Interviewer: The target is a bacterial uracil-DNA glycosylase-like domain-containing protein.

Target sequence: MEMEIIYSFEPVINQESRVLILGSMPGVQSLREQKYYVHPYNHFWRIMYALFDDARGWSNAADAMDDYDSRKQFLLDRKIALWDVICNCSREGSLDSNIVNEQVNDFQNLFIQYPHLELLAFNGAKGFNIYKRKIRLESASIAYLLLPSTSPANTMKFEEKLTHWKAILKYL

Starting binder: SFEELLEEVAKSKNEEELRNRVYEAIKEIAKASPKEKEKYLKEVEKYMKKLEKSKSPMEKKIRKHLLWVYFLLLGQ

Predicted complex (target, then binder):
Amino acid sequence: MEMEIIYSFEPVINQESRVLILGSMPGVQSLREQKYYVHPYNHFWRIMYALFDDARGWSNAADAMDDYDSRKQFLLDRKIALWDVICNCSREGSLDSNIVNEQVNDFQNLFIQYPHLELLAFNGAKGFNIYKRKIRLESASIAYLLLPSTSPANTMKFEEKLTHWKAILKYL
Amino acid sequence: SFEELLEEVAKSKNEEELRNRVYEAIKEIAKASPKEKEKYLKEVEKYMKKLEKSKSPMEKKIRKHLLWVYFLLLGQ
Repeated sequence: MEMEIIYSFEPVINQESRVLILGSMPGVQSLREQKYYVHPYNHFWRIMYALFDDARGWSNAADAMDDYDSRKQFLLDRKIALWDVICNCSREGSLDSNIVNEQVNDFQNLFIQYPHLELLAFNGAKGFNIYKRKIRLESASIAYLLLPSTSPANTMKFEEKLTHWKAILKYL
Repeated sequence: SFEELLEEVAKSKNEEELRNRVYEAIKEIAKASPKEKEKYLKEVEKYMKKLEKSKSPMEKKIRKHLLWVYFLLLGQ
């Protein structure tokens, strides 16, 4: 019954970034490895590759051994940034449903530091709803999209998720 | 049942078969209640333990995929 404080990651971002992709909080395997979207059954990296017609978007071989630094650079070269809405929270037990005391990241400071951001792309509704509740969308003067979660818990087929995620290309 | 799906995962003969069977298990996880997920965690642990001393390349792959299922149950 111990309450454990867990922390999300530093953003992957640079001065040229235009689209900020936001989840709610890293999953358990991502926290263990300190890497965004590392679970092999998460569609995220396949979707990112497929958006830019990279063959890794349709290959099972892309699921395991990619160099993570190369993945991050792939996104940065394409003006895509990564972060999560939650900075830290408390977790009781072993399931994500036991997360409480969410403290959100400082988005106002981020937008000042990275003035070329044009879109907040929410990877799933959980982060979107937390963001709306704690940080008013209108105050950012940045567009937003709610996109289907890339998590395997979202059973939408890969090609349907990809169709929705193509909307971010308009901002790149 | 979820345990039957895990038995099929454990019997996989190649990577394609393994991934397909893991996706079926993931579908069950997606519709499971929190109480069912706790039961599923114990079932995955049981199969991972059965394969703990495995030296077969395919059985090592199966155990790795079961570990990924375990993490999904913990942190989706």

Designer: All structures and binding effects discussed here are predicted, not measured.

Interviewer: The first candidate makes the binder edits p.Arg19Thr, in helix 2, and p.Trp68Met, in helix 4. What do the old residues touch, and what happens?

Designer: The starting binder has no reliable placement, so its contacts are unknown. The candidate is predicted to bind worse. It cannot be placed either, which leaves the decline unexplained. The start remains the parent sequence, on which the next edit is made.

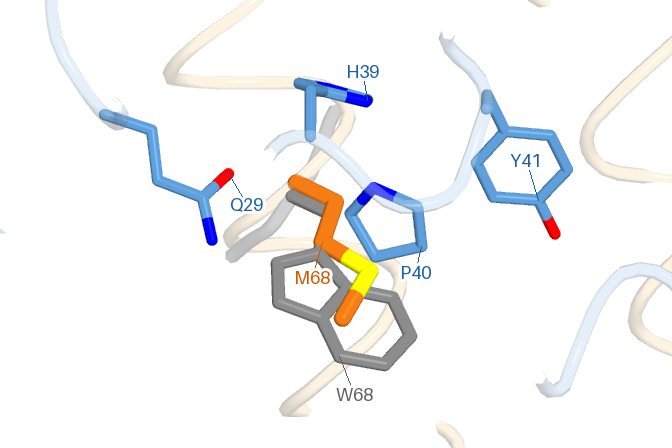
Binder edit p.Trp68Met near target Gln29, His39, Pro40 and Tyr41, with the old side chain gray, the new one orange and target residues blue. Dashes in these pictures mark polar contacts in a single prediction; a bond that most other predictions lack is treated as absent in the text.

Interviewer: What about p.Phe71Thr, in helix 4, where the old contacts are equally unknown?

Designer: It is predicted to bind far better and becomes the parent sequence. Thr71 sits against target Val28 and Gln29, hydrogen-bonding to the latter. Threonine's compact pairing of methyl and hydroxyl probably suits this partly greasy, partly polar patch.

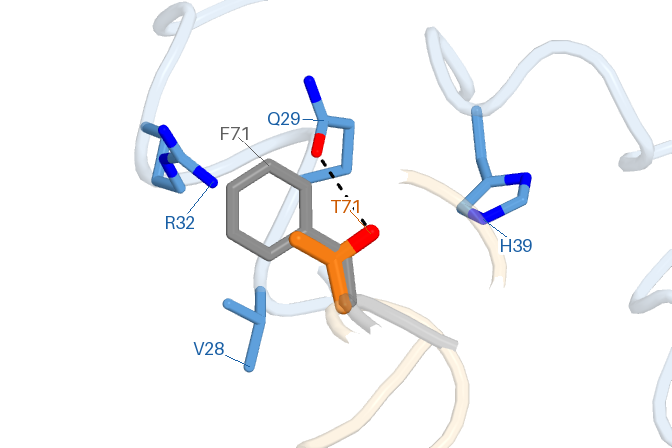
Edit p.Phe71Thr with target Val28, Gln29, Arg32 and His39.

Interviewer: Binder Trp68 rests on target Pro40 and makes a backbone hydrogen bond to target His39. How does p.Trp68Asn fare?

Designer: Predicted binding is worse, so tryptophan stays. Asn68 keeps both contacts and adds target Tyr41, while helix 2 gains target Thr155 and Lys157. However, binder Thr71 loses its packing, and binder Leu74 leaves target Ser94. The smaller residue may let the binder settle differently.

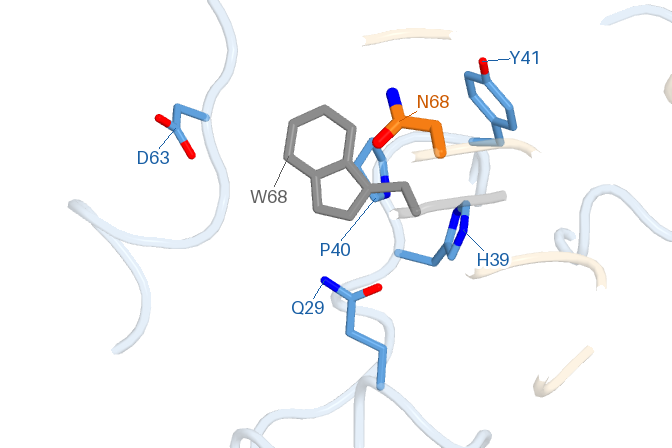
Edit p.Trp68Asn beside target His39, Pro40 and Tyr41.

Interviewer: Binder Arg19 contacts target Asn60 and forms a salt bridge with target Asp63, while the binder's terminal Gln76 meets target Gly27. What follows from p.Arg19Val with p.Gln76Asp?

Designer: The pair is predicted to bind better, and both carry forward. Val19 only grazes target Tyr41 and Asn60. Asp76 makes a backbone-to-backbone hydrogen bond with target Gly27, bonds to target Ser151, and lies against that serine and neighbouring Pro152. This anchoring may outweigh the lost salt bridge, though neither edit is isolated.

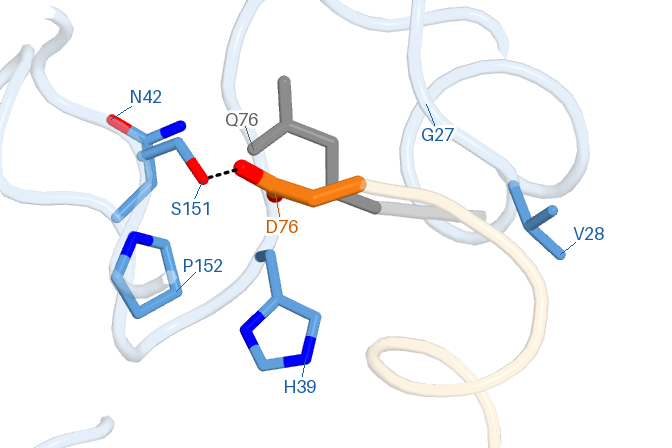
Edit p.Gln76Asp with target Gly27, Ser151 and Pro152.

Interviewer: And p.Met48Leu, in helix 3, with p.Arg63Tyr, in helix 4? Neither old residue consistently touches the target.

Designer: This candidate is predicted to bind far better, so both join the parent sequence. The new residues make no lasting target contact either, although binder Trp68 now also leans on target His39. The helices may be better supported, but the contacts alone don't explain so large a gain.

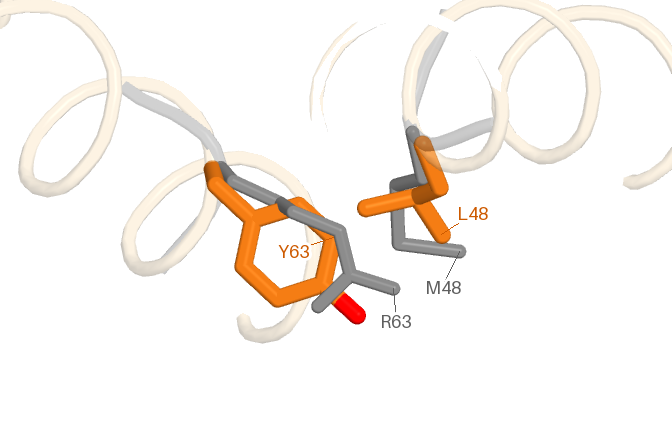
Edits p.Met48Leu and p.Arg63Tyr, with no target residue near enough to draw.

Interviewer: Binder Glu15, in helix 2, also lacks a regular target partner. What does p.Glu15Asn do?

Designer: It is predicted to bind much worse and is dropped. The binder's placement becomes uncertain, and no direct contact explains why. Asparagine favors helices less than glutamate does, which might matter here.

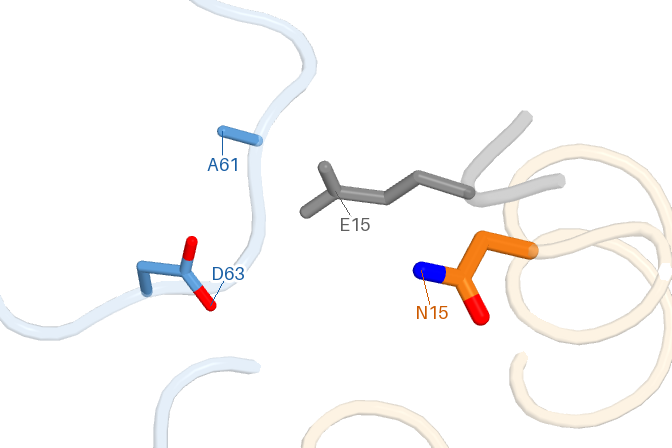
Edit p.Glu15Asn, overlaid on the earlier pose, near target Ala61 and Asp63.

Interviewer: Binder Ile26 contacts target Tyr41 and Pro152. Binder Leu74 contacts target Val28 and shares a backbone hydrogen bond with target Asp96. What about p.Ile26Phe plus p.Leu74Trp?

Designer: Far worse binding is predicted, and neither is kept. No dependable arrangement emerges. Either aromatic ring could crowd a site that accommodates a smaller aliphatic side chain.

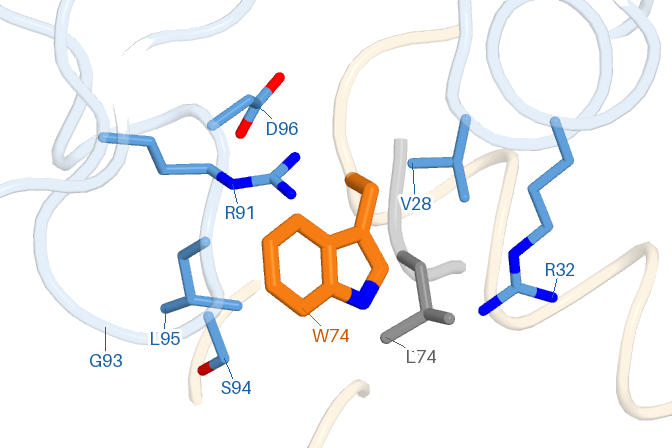
Edit p.Leu74Trp among target Val28, Ser94, Leu95 and Asp96.

Interviewer: Binder Val19 just brushes target Tyr41. What happens with p.Val19Ser?

Designer: The candidate is predicted to bind far worse, so valine stays. Ser19 has no persistent target contact. Binder Trp68 gains target Tyr41, while binder Thr71 gives up target Gln29 and hydrogen-bonds to target His39 instead. Losing a small hydrophobic group seems to shift the interface some distance away.

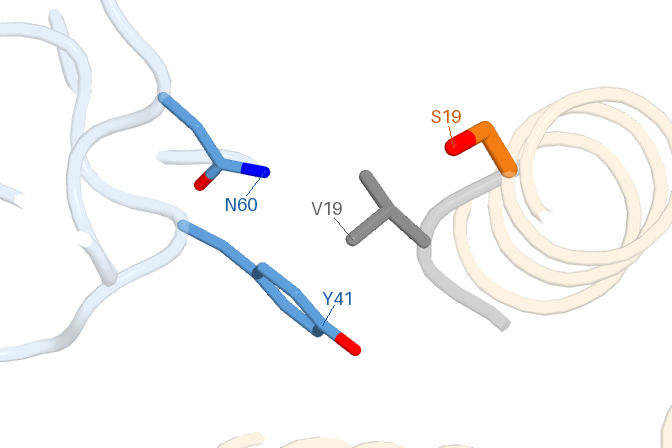
Edit p.Val19Ser near target Tyr41 and Asn60.

Interviewer: How about p.Leu74Thr, replacing the helix 4 leucine that meets target Val28 and Asp96?

Designer: That is predicted to bind much worse and is discarded. The binder no longer has a clear position. Threonine could still offer the backbone bond, so the likelier costs are reduced hydrophobic reach and a weaker preference for helix.

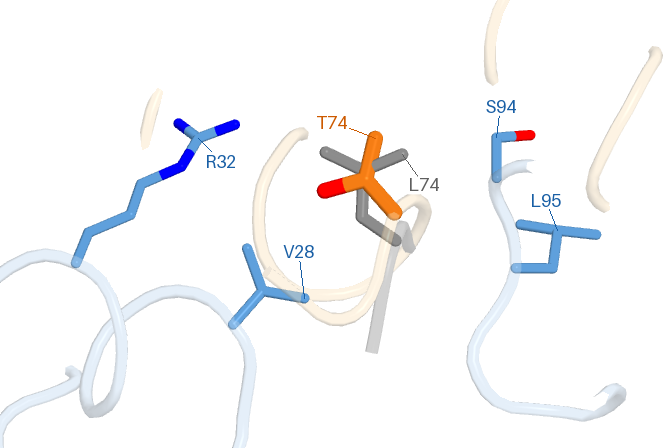
Edit p.Leu74Thr, overlaid on the earlier pose, with target Val28, Arg32, Ser94 and Leu95.

Interviewer: Returning to binder Val19 and its light touch on target Tyr41, what does p.Val19Phe give?

Designer: It is predicted to bind worse, leaving the parent sequence unchanged. Phe19 does press against target Tyr41 and Asn60, so added contact is no guarantee of improvement. Together with serine, this suggests a preference for something both small and hydrophobic.

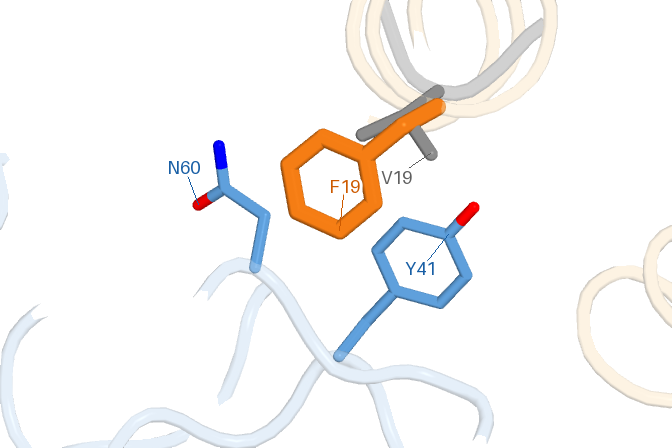
Edit p.Val19Phe beside target Tyr41 and Asn60.

Interviewer: Binder Trp68 covers target His39 and Pro40, and binder Thr71 engages target Val28 and Gln29. What of p.Trp68Tyr with p.Thr71Tyr?

Designer: Together they are predicted to bind far worse, and both are dropped. Tyr68 keeps the backbone bond, but its packing moves from target His39 toward Tyr41. Tyr71 meets target Gln29 and Arg32 without threonine's hydrogen bond, and binder Asp76 loses its bond to target Gly27. Bulk at 71 may displace the helix end, though either edit could contribute.

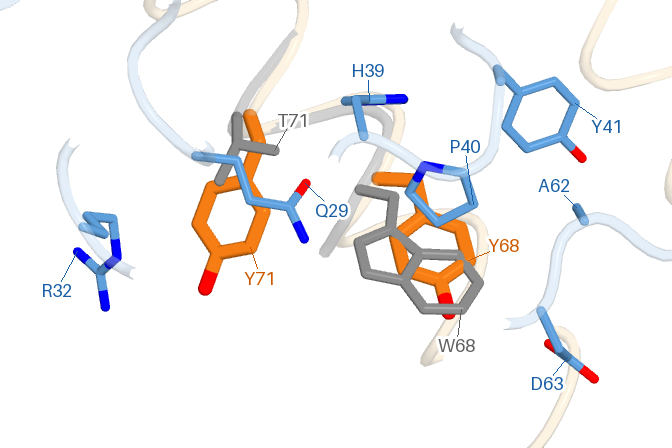
Edits p.Trp68Tyr and p.Thr71Tyr with target Gln29, Arg32, His39, Pro40 and Tyr41.

Interviewer: Next is p.Val19Tyr with p.Asp76Ser. The valine skims target Tyr41, and the aspartate bonds to target Gly27 and Ser151.

Designer: Predicted binding is much worse, so neither stays. Tyr19 lies against target Tyr41, but binder Tyr23 loses that contact. Ser76 makes neither hydrogen bond and only brushes the target. Competition for the target's ring and a loosened terminus are both plausible causes.

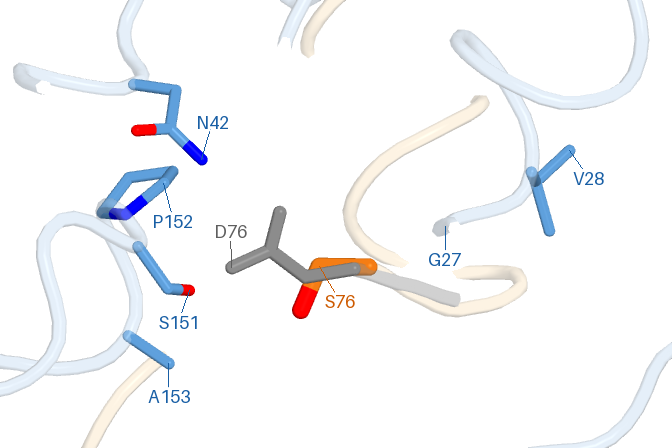
Edit p.Asp76Ser near target Gly27, Ser151 and Ala153.

Interviewer: Binder Leu73, in helix 4, scarcely reaches target Leu95. How does p.Leu73His do?

Designer: It is predicted to bind far worse and is set aside. The binder cannot be placed with confidence. With so little target contact to lose, I suspect that leucine supports the binder's own fold, where polar histidine would fit less well.

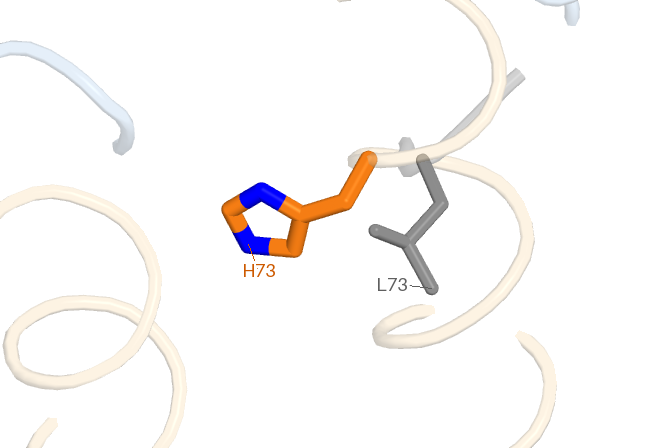
Edit p.Leu73His, with no target residue close enough to show.

Interviewer: What about p.Val22Phe with p.Trp68Tyr? The valine, in helix 2, touches target Tyr41, and the tryptophan touches target His39 and Pro40.

Designer: This pair is predicted to bind much worse and is not retained. Both positions keep their partners, Tyr68 adds target Gln29, and helix 2 gains hydrogen bonds to target Asn60 and Tyr41. Yet binder Thr71 loses target Gln29, and binder Leu74 loses target Val28. Those helix 4 contacts appear to matter more than the gains.

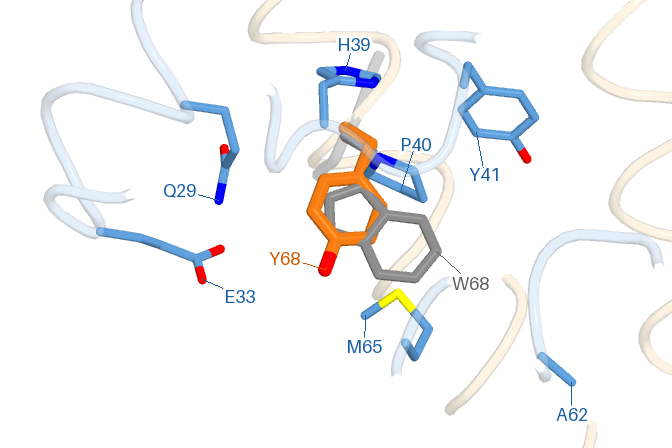
Edit p.Trp68Tyr with target Gln29, His39, Pro40 and Tyr41.

Interviewer: Binder His65, in helix 4, sits against target Tyr41 and hydrogen-bonds to it. What if p.His65Met accompanies p.Trp68Val, replacing the ring over target His39 and Pro40?

Designer: The candidate is predicted to bind far worse, and the parent sequence stands. There is no trustworthy placement from which to read contacts. Methionine is a poor hydrogen-bond partner and valine offers much less surface, so either could be responsible.

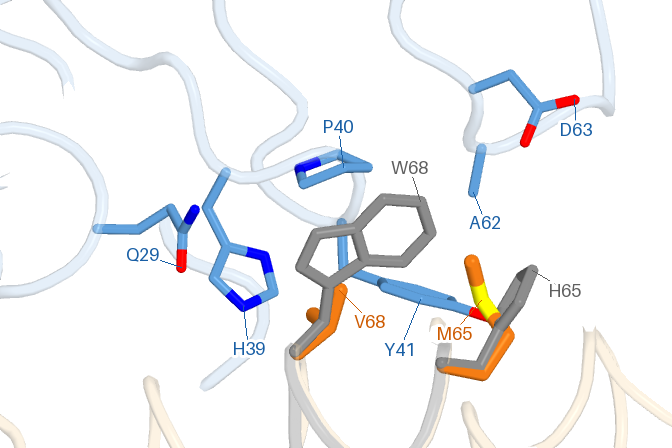
Edits p.His65Met and p.Trp68Val, overlaid on the earlier pose, near target His39, Pro40 and Tyr41.

Interviewer: Binder Leu72 rests against target Pro152. What comes of p.Leu72Pro?

Designer: Much worse binding is predicted, so leucine remains. The complex becomes poorly defined. Proline lacks the backbone hydrogen that a helix needs, and probably distorts helix 4 amid its contact residues.

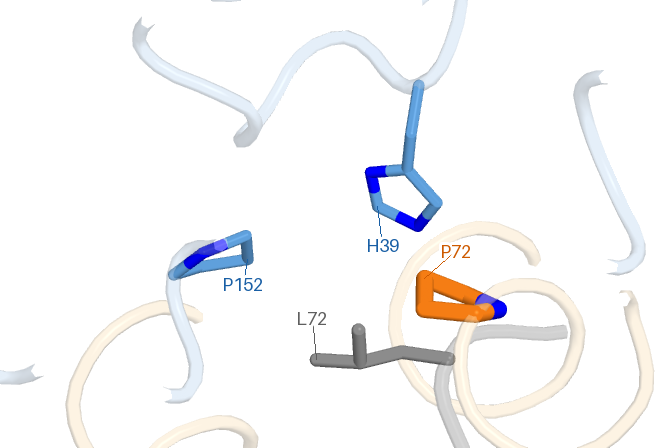
Edit p.Leu72Pro, overlaid on the earlier pose, with target His39 and Pro152.

Interviewer: And p.Val22Phe with p.Trp68Lys, changing the valine on target Tyr41 and the tryptophan on target His39 and Pro40?

Designer: They are predicted to bind far worse, and neither is adopted. The binder's position is unresolved. Flexible, charged lysine may be a poor substitute for a broad ring, but the phenylalanine's share cannot be separated.

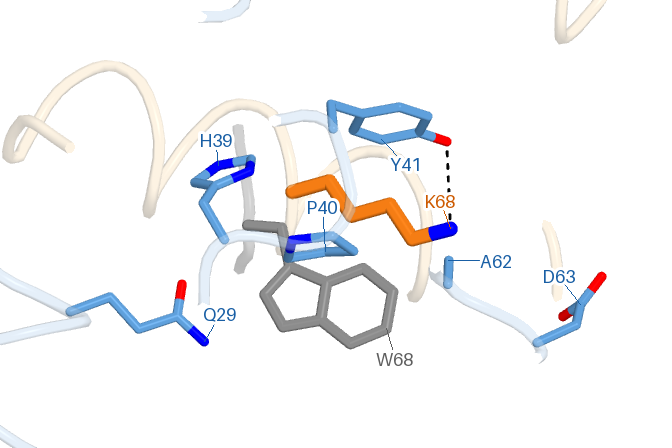
Edit p.Trp68Lys near target His39, Pro40 and Tyr41.

Interviewer: Which design comes out best overall?

Designer: The one carrying p.Arg19Val, p.Met48Leu, p.Arg63Tyr, p.Phe71Thr and p.Gln76Asp. It is predicted to bind far better than the start, with a confidently modelled interface.

Final binder: SFEELLEEVAKSKNEEELVNRVYEAIKEIAKASPKEKEKYLKEVEKYLKKLEKSKSPMEKKIYKHLLWVYTLLLGD

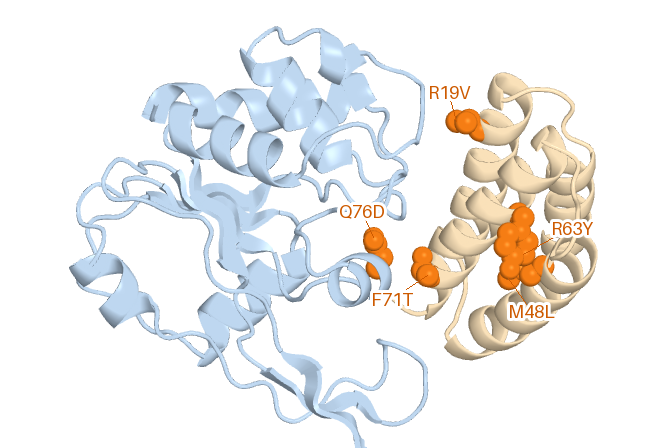
The final complex, with the target pale blue, the binder pale orange and side chains that differ from the start as orange spheres.

Interviewer: What does this target want from a binder?

Designer: The predictions favor an interface carried by binder helix 4 and its tail. That means compact, hydrogen-bonding Thr71 at target Val28 and Gln29, broad Trp68 over target His39 and Pro40, and a polar ring, His65, at target Tyr41. Leucines at 72 and 74 cover target Pro152 and Val28. Binder residues 74 to 76 bond to the target's backbone, and Asp76 also bonds to target Ser151.

On helix 2, the favored design sets Val22, Tyr23 and Ile26 around target Tyr41, with a small hydrophobic residue at 19. It also keeps binder Glu15, Leu73 and the Leu48 and Tyr63 pair, despite their scant target contact. The predictions argue against proline within helix 4, polar replacements for Leu73 or Leu74, aromatic bulk at 71, and extra contacts that cost the hold on target Val28 and Gln29.